# Tuning a minibinder against a GAF and ANTAR domain-containing protein

Our target is a GAF and ANTAR domain-containing protein from Amycolatopsis.

Target sequence: MVIEQELARIYEAIRARALAEGSPVALRHVVQVCQEVLAADGVGVRLKERFGLGEPAYATDPRAERVLELQITVGEGPGLTALRRRFAVLSAELDEPRRFRQWPLFAPAVVEEGLRAVFAFPLATGAASLGVLEIYRESPHSLTDGELDLALTMVQVVTGHLLARVALTASGEAEAIVDERLYRRWRTVHSATGMAAAQLGCPVAEASLRLRAYAYVSGRRLSEVADDVVAGVLRLPPDHPSWQHDDDRDKNDADDRGDESHGGESGRHPE

Starting binder: DDDDIIDDLEDFVDDMFDFAKDQGDGSIPEELEEEFDELKDRIKDVEDVDEADDARTIINRAIFRVERFLE

In silico complex, binder last:
Amino acid sequence: MVIEQELARIYEAIRARALAEGSPVALRHVVQVCQEVLAADGVGVRLKERFGLGEPAYATDPRAERVLELQITVGEGPGLTALRRRFAVLSAELDEPRRFRQWPLFAPAVVEEGLRAVFAFPLATGAASLGVLEIYRESPHSLTDGELDLALTMVQVVTGHLLARVALTASGEAEAIVDERLYRRWRTVHSATGMAAAQLGCPVAEASLRLRAYAYVSGRRLSEVADDVVAGVLRLPPDHPSWQHDDDRDKNDADDRGDESHGGESGRHPE
Amino acid sequence: DDDDIIDDLEDFVDDMFDFAKDQGDGSIPEELEEEFDELKDRIKDVEDVDEADDARTIINRAIFRVERFLE
Repeated sequence: MVIEQELARIYEAIRARALAEGSPVALRHVVQVCQEVLAADGVGVRLKERFGLGEPAYATDPRAERVLELQITVGEGPGLTALRRRFAVLSAELDEPRRFRQWPLFAPAVVEEGLRAVFAFPLATGAASLGVLEIYRESPHSLTDGELDLALTMVQVVTGHLLARVALTASGEAEAIVDERLYRRWRTVHSATGMAAAQLGCPVAEASLRLRAYAYVSGRRLSEVADDVVAGVLRLPPDHPSWQHDDDRDKNDADDRGDESHGGESGRHPE
Repeated sequence: DDDDIIDDLEDFVDDMFDFAKDQGDGSIPEELEEEFDELKDRIKDVEDVDEADDARTIINRAIFRVERFLE
């Protein structure tokens, strides 16, 4: 098909959205047009930088935001895989057994959200990885050839936008790339991680893993757990359920004196 | 870093080829095999950003064909 006609429509739609808001073109406009062009049930973007987790930069809807966050919480999924390997991860039929084997935590949870396909495309130029564009569908079908062409076109458009914004941010002349609400939320996750690291006496990377493991086991969103840690309502336990230290763990168990209570009754256990 | 990306591209293409053959019981479509061969040759000649981005696009299309093959 004539890609030039589709590209012209894409840029016109992006520009029209920015004009309607009275603002310069921003990531949200590009991603919203991506959703329109591909008839996606949700679209999300994560960026590689910032805090090293592939944090969400924008999502078209609350479900897309939850899917971006879930992958960080469980440490698996098509978006994080595409970020690490720098090539597309195209996952139709998410409710099939091979998908549950591939992502035993991610796939069942997303299927419960009503999604049946996730198509993750790295946003990269040369050797540099900038992030991932994630396209969510309720239909289990693979992309068609035409839809793949449009998705790859949108990858180029989003990548170009990010490159332009990175250059402007470095000069101090650009607005923030990331949606401000998401930026503040992930700042809170970072703060909670730092507080947990100090409280547990461990590296930040280990505290991050512990925070995410706690969120997963308790069935809570990572952002909500982070809020409680920052507020002082929640303190992560000194034992680490998700990894083994060969040296350090037993020194923190000196708090066992609080366990003189009899079996089960007086030990109120926060979740 | 040009050396890191070329190695990563070559490794990924080899892994995808091996995975596709394994899932196809030692058999993959001739068109897909030719696409992998062409891609490996292109990766060896990557010299700049445009060529690397073109190679990535071709790899993404090969991934698409493998996923369709597995369905």

Every structure and binding outcome here comes from computation, and none has been measured.

## 1. L9→V and R56→Q

We begin with L9→V and R56→Q, which together are expected to hurt. In the parent sequence, L9 in helix 1 and R56 in helix 3 both lean on target F87, while R56 also touches target A124 and hydrogen-bonds to the G126 backbone. The mutant has no reliable modelled pose. Shorter side chains may leave F87 poorly covered, and we keep the parent.

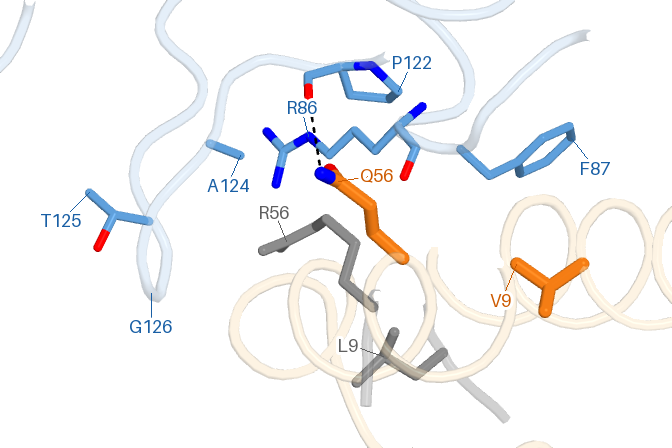
Binder L9→V and R56→Q near target F87, A124 and G126, with old side chains gray, new ones orange and target residues blue. Each close-up shows one of several predicted models, with close polar atoms joined by dashes; the description keeps to bonds found in a majority of the models.

## 2. I5→L and V49→F

The mutant with I5→L and V49→F ranks worse. Binder I5 and V49 originally rest against the target loop at G126, with I5 reaching A127 too. Phenylalanine might crowd that loop, but without a dependable pose we can't blame either substitution, and both are dropped.

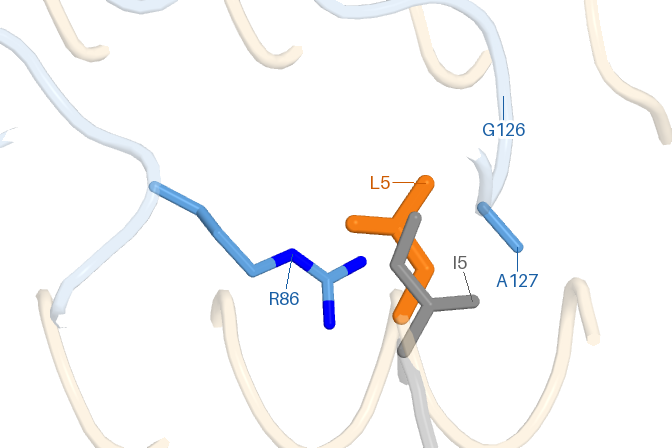
Binder I5→L beside target R86, G126 and A127.

## 3. F12→H and D53→E

Combining F12→H with D53→E is predicted to diminish binding. Binder F12 lies against target R85 and F87, and binder D53 hydrogen-bonds to target T125 and the G126 backbone. Histidine is more polar, and glutamate may overshoot those partners. The mutant's placement is uncertain, and the parent stays.

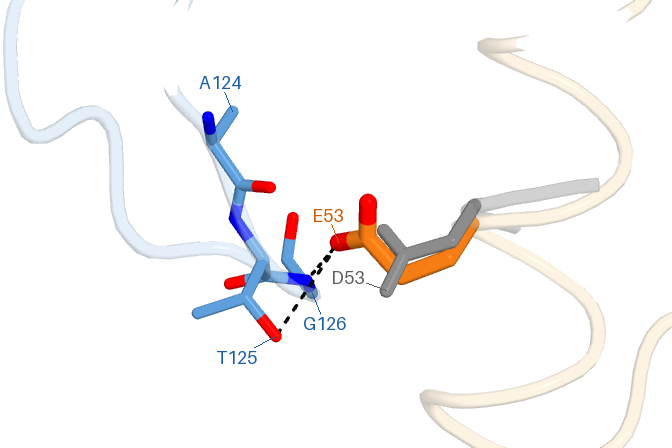
Binder D53→E beside target A124, T125 and G126.

## 4. E67→L

On its own, E67→L gives a poorer predicted binder, with no trustworthy pose. Binder E67, in helix 3, touches target L90 and forms salt bridges with target R98 and R99. Leucine could suit L90 but cannot pair with arginines, so the charge probably matters. We keep glutamate.

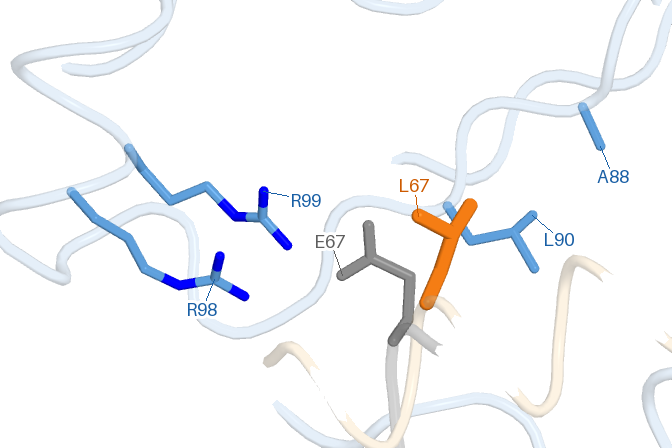
Binder E67→L near target L90, R98 and R99.

## 5. R61→T

Next comes R61→T, which is expected to hurt. Binder R61 pairs with D149 and lies against L152 on a target helix. Threonine has neither the charge nor the reach, which may be why the mutant can't be placed with confidence. Arginine stays.

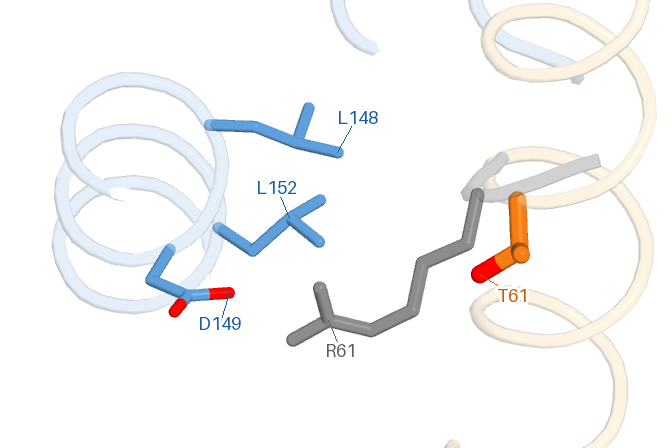
Binder R61→T, laid onto the earlier design's pose, near target L148, D149 and L152.

## 6. N60→T

One position back, N60→T is predicted to boost binding. Binder N60 touches target A88 and hydrogen-bonds to its backbone, whereas threonine nestles against target F121 and L152. Its methyl group plausibly suits this nonpolar patch, enough to offset the lost bond and the lapsed contacts of binder R61 with target L152 and binder I63 with target F87. This becomes the parent sequence.

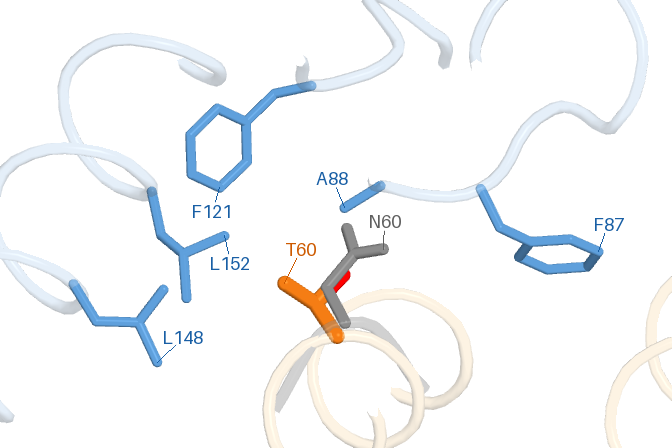
Binder N60→T among target A88, F121 and L152.

## 7. L9→V and I63→A

With L9→V and I63→A, the mutant ranks worse. Binder L9 covers target F87, and binder I63 covers target A88 and L90. Both substitutions remove hydrophobic bulk, and no convincing pose emerges. We discard them, noting that V9 has now lost ground twice, though never alone.

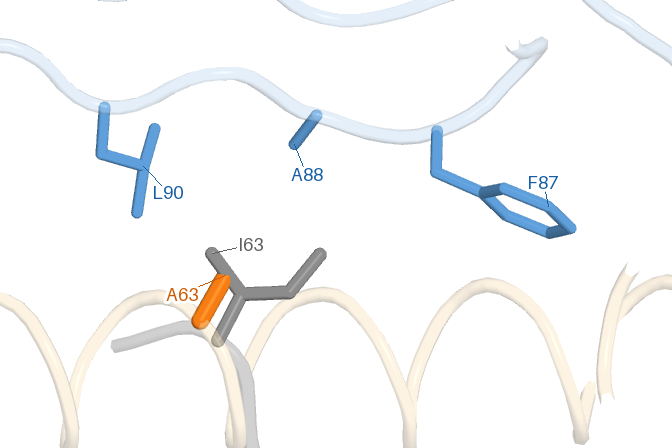
Binder I63→A near target F87, A88 and L90.

## 8. I5→F and F64→Y

Introducing I5→F and F64→Y yields a better predicted binder. Binder F5 keeps target A127 and trades G126 for R86. Binder Y64 loses target T144 but retains the ring's contacts with L90, L143, D145 and L148, adding hydrogen bonds to the D145 side chain and the backbones of L143 and D145. A hydroxyl seems well suited to this polar rim, although either substitution could be responsible. Both carry forward.

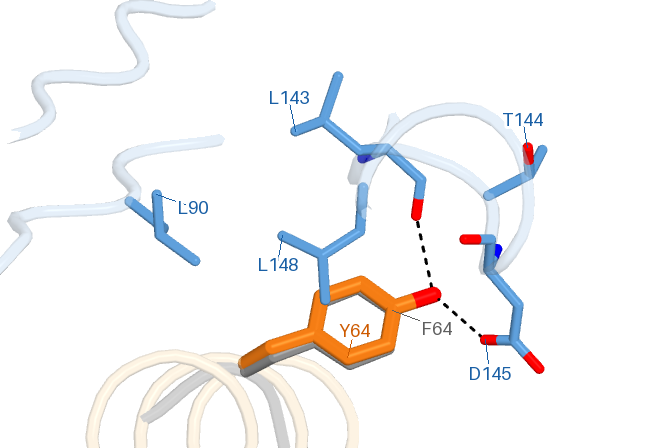
Binder F64→Y among target L90, L143, D145 and L148.

## 9. E30→Q

E30→Q leaves the ranking essentially unchanged. This position in binder helix 2 makes no lasting target contact with either side chain, so its charge seems to matter little. We stay with the parent.

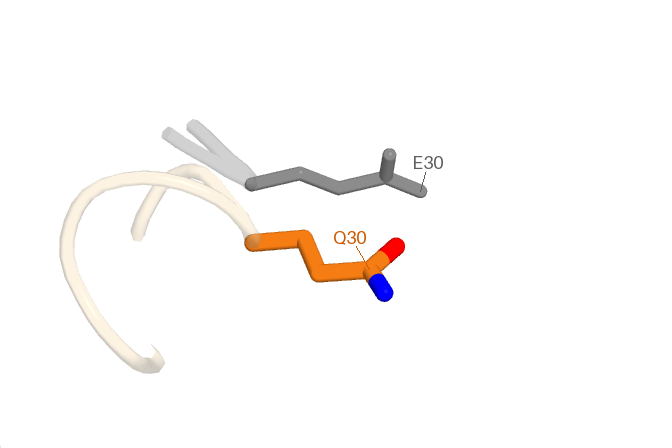
Binder E30→Q, with no target residue close enough to draw.

## 10. D8→A and R68→K

Together, D8→A and R68→K are expected to hurt. Binder D8 forms a salt bridge with target R86, and binder R68 forms one with target D145. Alanine makes no consistent contact, and lysine only grazes target S142 and L143. Losing both bridges may be the cost, and neither substitution is kept.

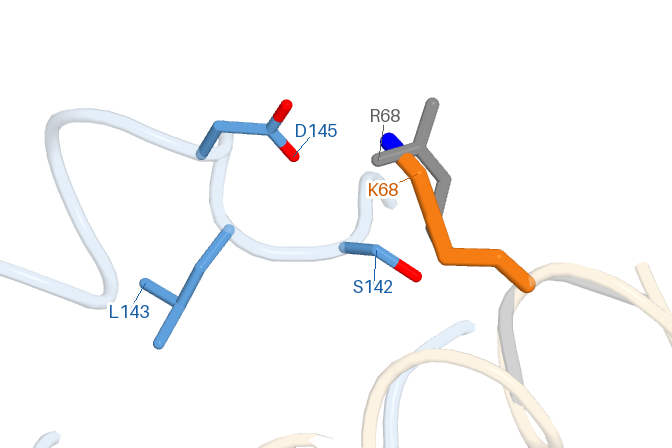
Binder R68→K near target S142, L143 and D145.

## 11. D2→R and A62→L

The pair D2→R and A62→L ranks better. Binder D2 only brushes target A127, and R2, A62 and L62 have no persistent target contact. The bridge from binder R68 to target D145 even disappears. The contacts don't explain this gain, but we have a new parent sequence.

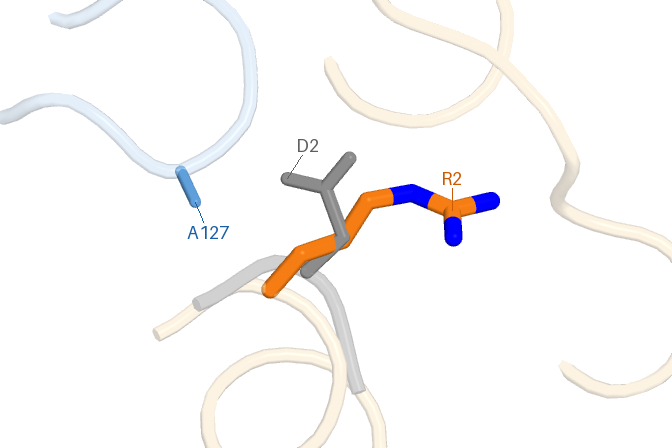
Binder D2→R near target A127.

## 12. V49→L

V49→L is predicted to make little difference. Binder V49 rests on target G126, while leucine merely skims G126 and A127. A potentially repulsive approach of binder E71 to target E93 also goes away, without evident benefit. We retain valine.

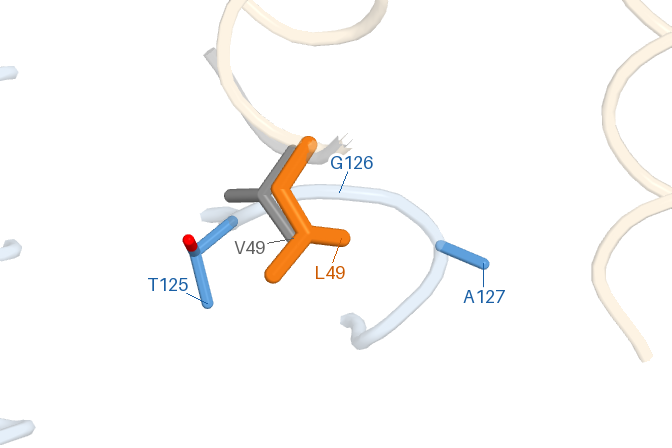
Binder V49→L beside target T125, G126 and A127.

## 13. L9→M and D53→N

Now L9→M with D53→N is predicted to boost binding greatly. Binder M9 still meets target F87, and binder N53, like aspartate, touches target T125 and hydrogen-bonds to the G126 backbone. Elsewhere, binder F5 gains target F87 and binder R68 recovers its bridge to target D145, while binder R56 leaves target A124.

Flexible methionine may settle better around F87, and a neutral amide may be easier to bury than a carboxylate. We can't divide the credit, and both join the parent sequence.

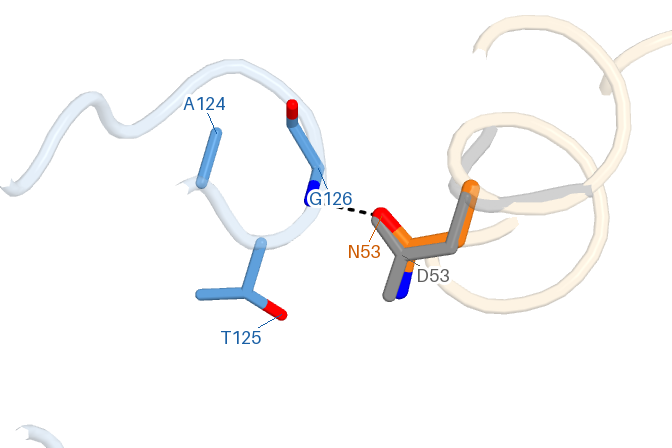
Binder D53→N beside target A124, T125 and G126.

## 14. F12→L and N53→E

The mutant carrying F12→L and N53→E ranks far worse. Binder L12 keeps target F87 but swaps R85 for R86, and binder E53 keeps the bond to target G126 but loses T125. Helix 1 appears to shift: binder M16 and F19 reach target F87, while binder F5 loses target R86 and F87, and binder D8 loses its bridge.

We keep the parent. As in mutant 3, replacing F12 coincides with glutamate at 53, so their effects remain entangled.

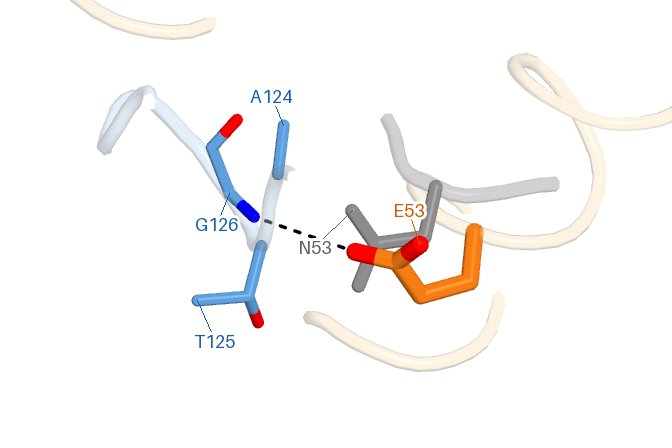
Binder N53→E beside target A124, T125 and G126.

## 15. D8→A and V49→D

With D8→A and V49→D, predicted binding holds about level. Binder A8 gives up the bridge to target R86, while binder D49 sits against target G126, which valine now only grazes. Binder A52 and R56 pick up target G126 and A124, respectively. The bridge may be dispensable, or these contacts may compensate. The parent stands.

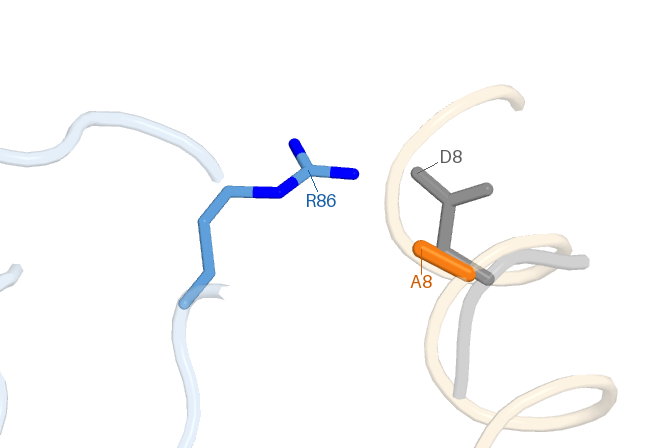
Binder D8→A near target R86.

## 16. M9→W and E67→Q

M9→W plus E67→Q makes a much poorer predicted binder. Binder W9 leaves target F87 and just brushes R86, perhaps because it is too bulky. Binder Q67 exchanges the bridges to target R98 and R99 for a hydrogen bond to the L90 backbone. Binder F5 also loses target F87 and binder D8 its bridge, despite added contacts around target A124 and G126. The result fits mutant 4's case for an acid at 67, though tryptophan may share the blame. Both are dropped.

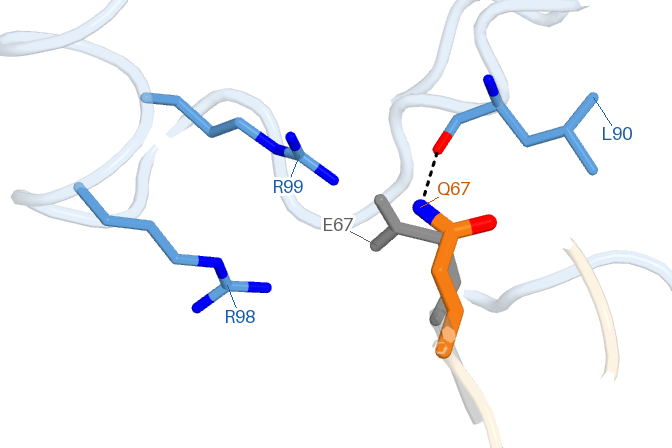
Binder E67→Q near target L90, R98 and R99.

## 17. D8→V and R68→K

D8→V with R68→K ranks about the same. Binder V8 trades the bridge to target R86 for contact with F87, and binder K68 again leaves target D145 to graze S142 and L143. Valine's packing may compensate where alanine's could not in mutant 10, though the parent has changed since then. We adopt neither.

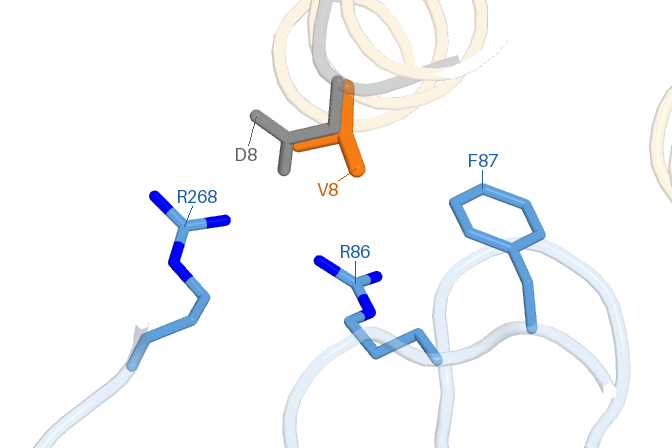
Binder D8→V near target R86 and F87.

## What this target wants

The best design is mutant 13, carrying D2→R, I5→F, L9→M, D53→N, N60→T, A62→L and F64→Y. It ranks far better than the start, with a confidently predicted interface.

Final binder: DRDDFIDDMEDFVDDMFDFAKDQGDGSIPEELEEEFDELKDRIKDVEDVDEANDARTIITRLIYRVERFLE

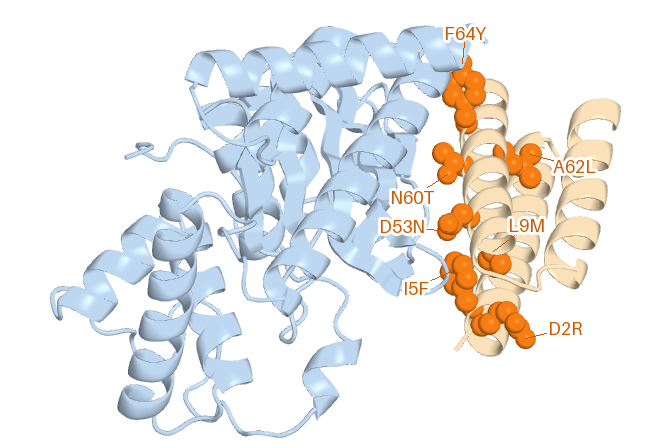
The whole final complex, with the target pale blue, the binder pale orange and side chains that differ from the start as orange spheres.

The predictions favor a hydrophobic cradle for target F87, built from binder F5, M9, F12 and I59, with binder I63 covering target A88 and L90. They favor threonine at binder position 60, against target F121 and L152, the only gain traced to a lone substitution. Binder Y64, bonding to target L143 and D145, and binder N53, joining R56 at the target G126 backbone, also look suitable, though each arrived with a partner.

Among charges, the predictions most clearly favor an acid at binder 67, facing target R98 and R99, and arginine at binder 61, facing target D149. The bridges from binder D8 and R68 look more negotiable, and binder 49 tolerates leucine or aspartate.

They argue against leucine at binder 67 and threonine at 61. On the weaker evidence of paired substitutions, they also discourage valine or tryptophan at 9, replacing F12, phenylalanine at 49, glutamate at 53, glutamine at 56 and alanine at 63.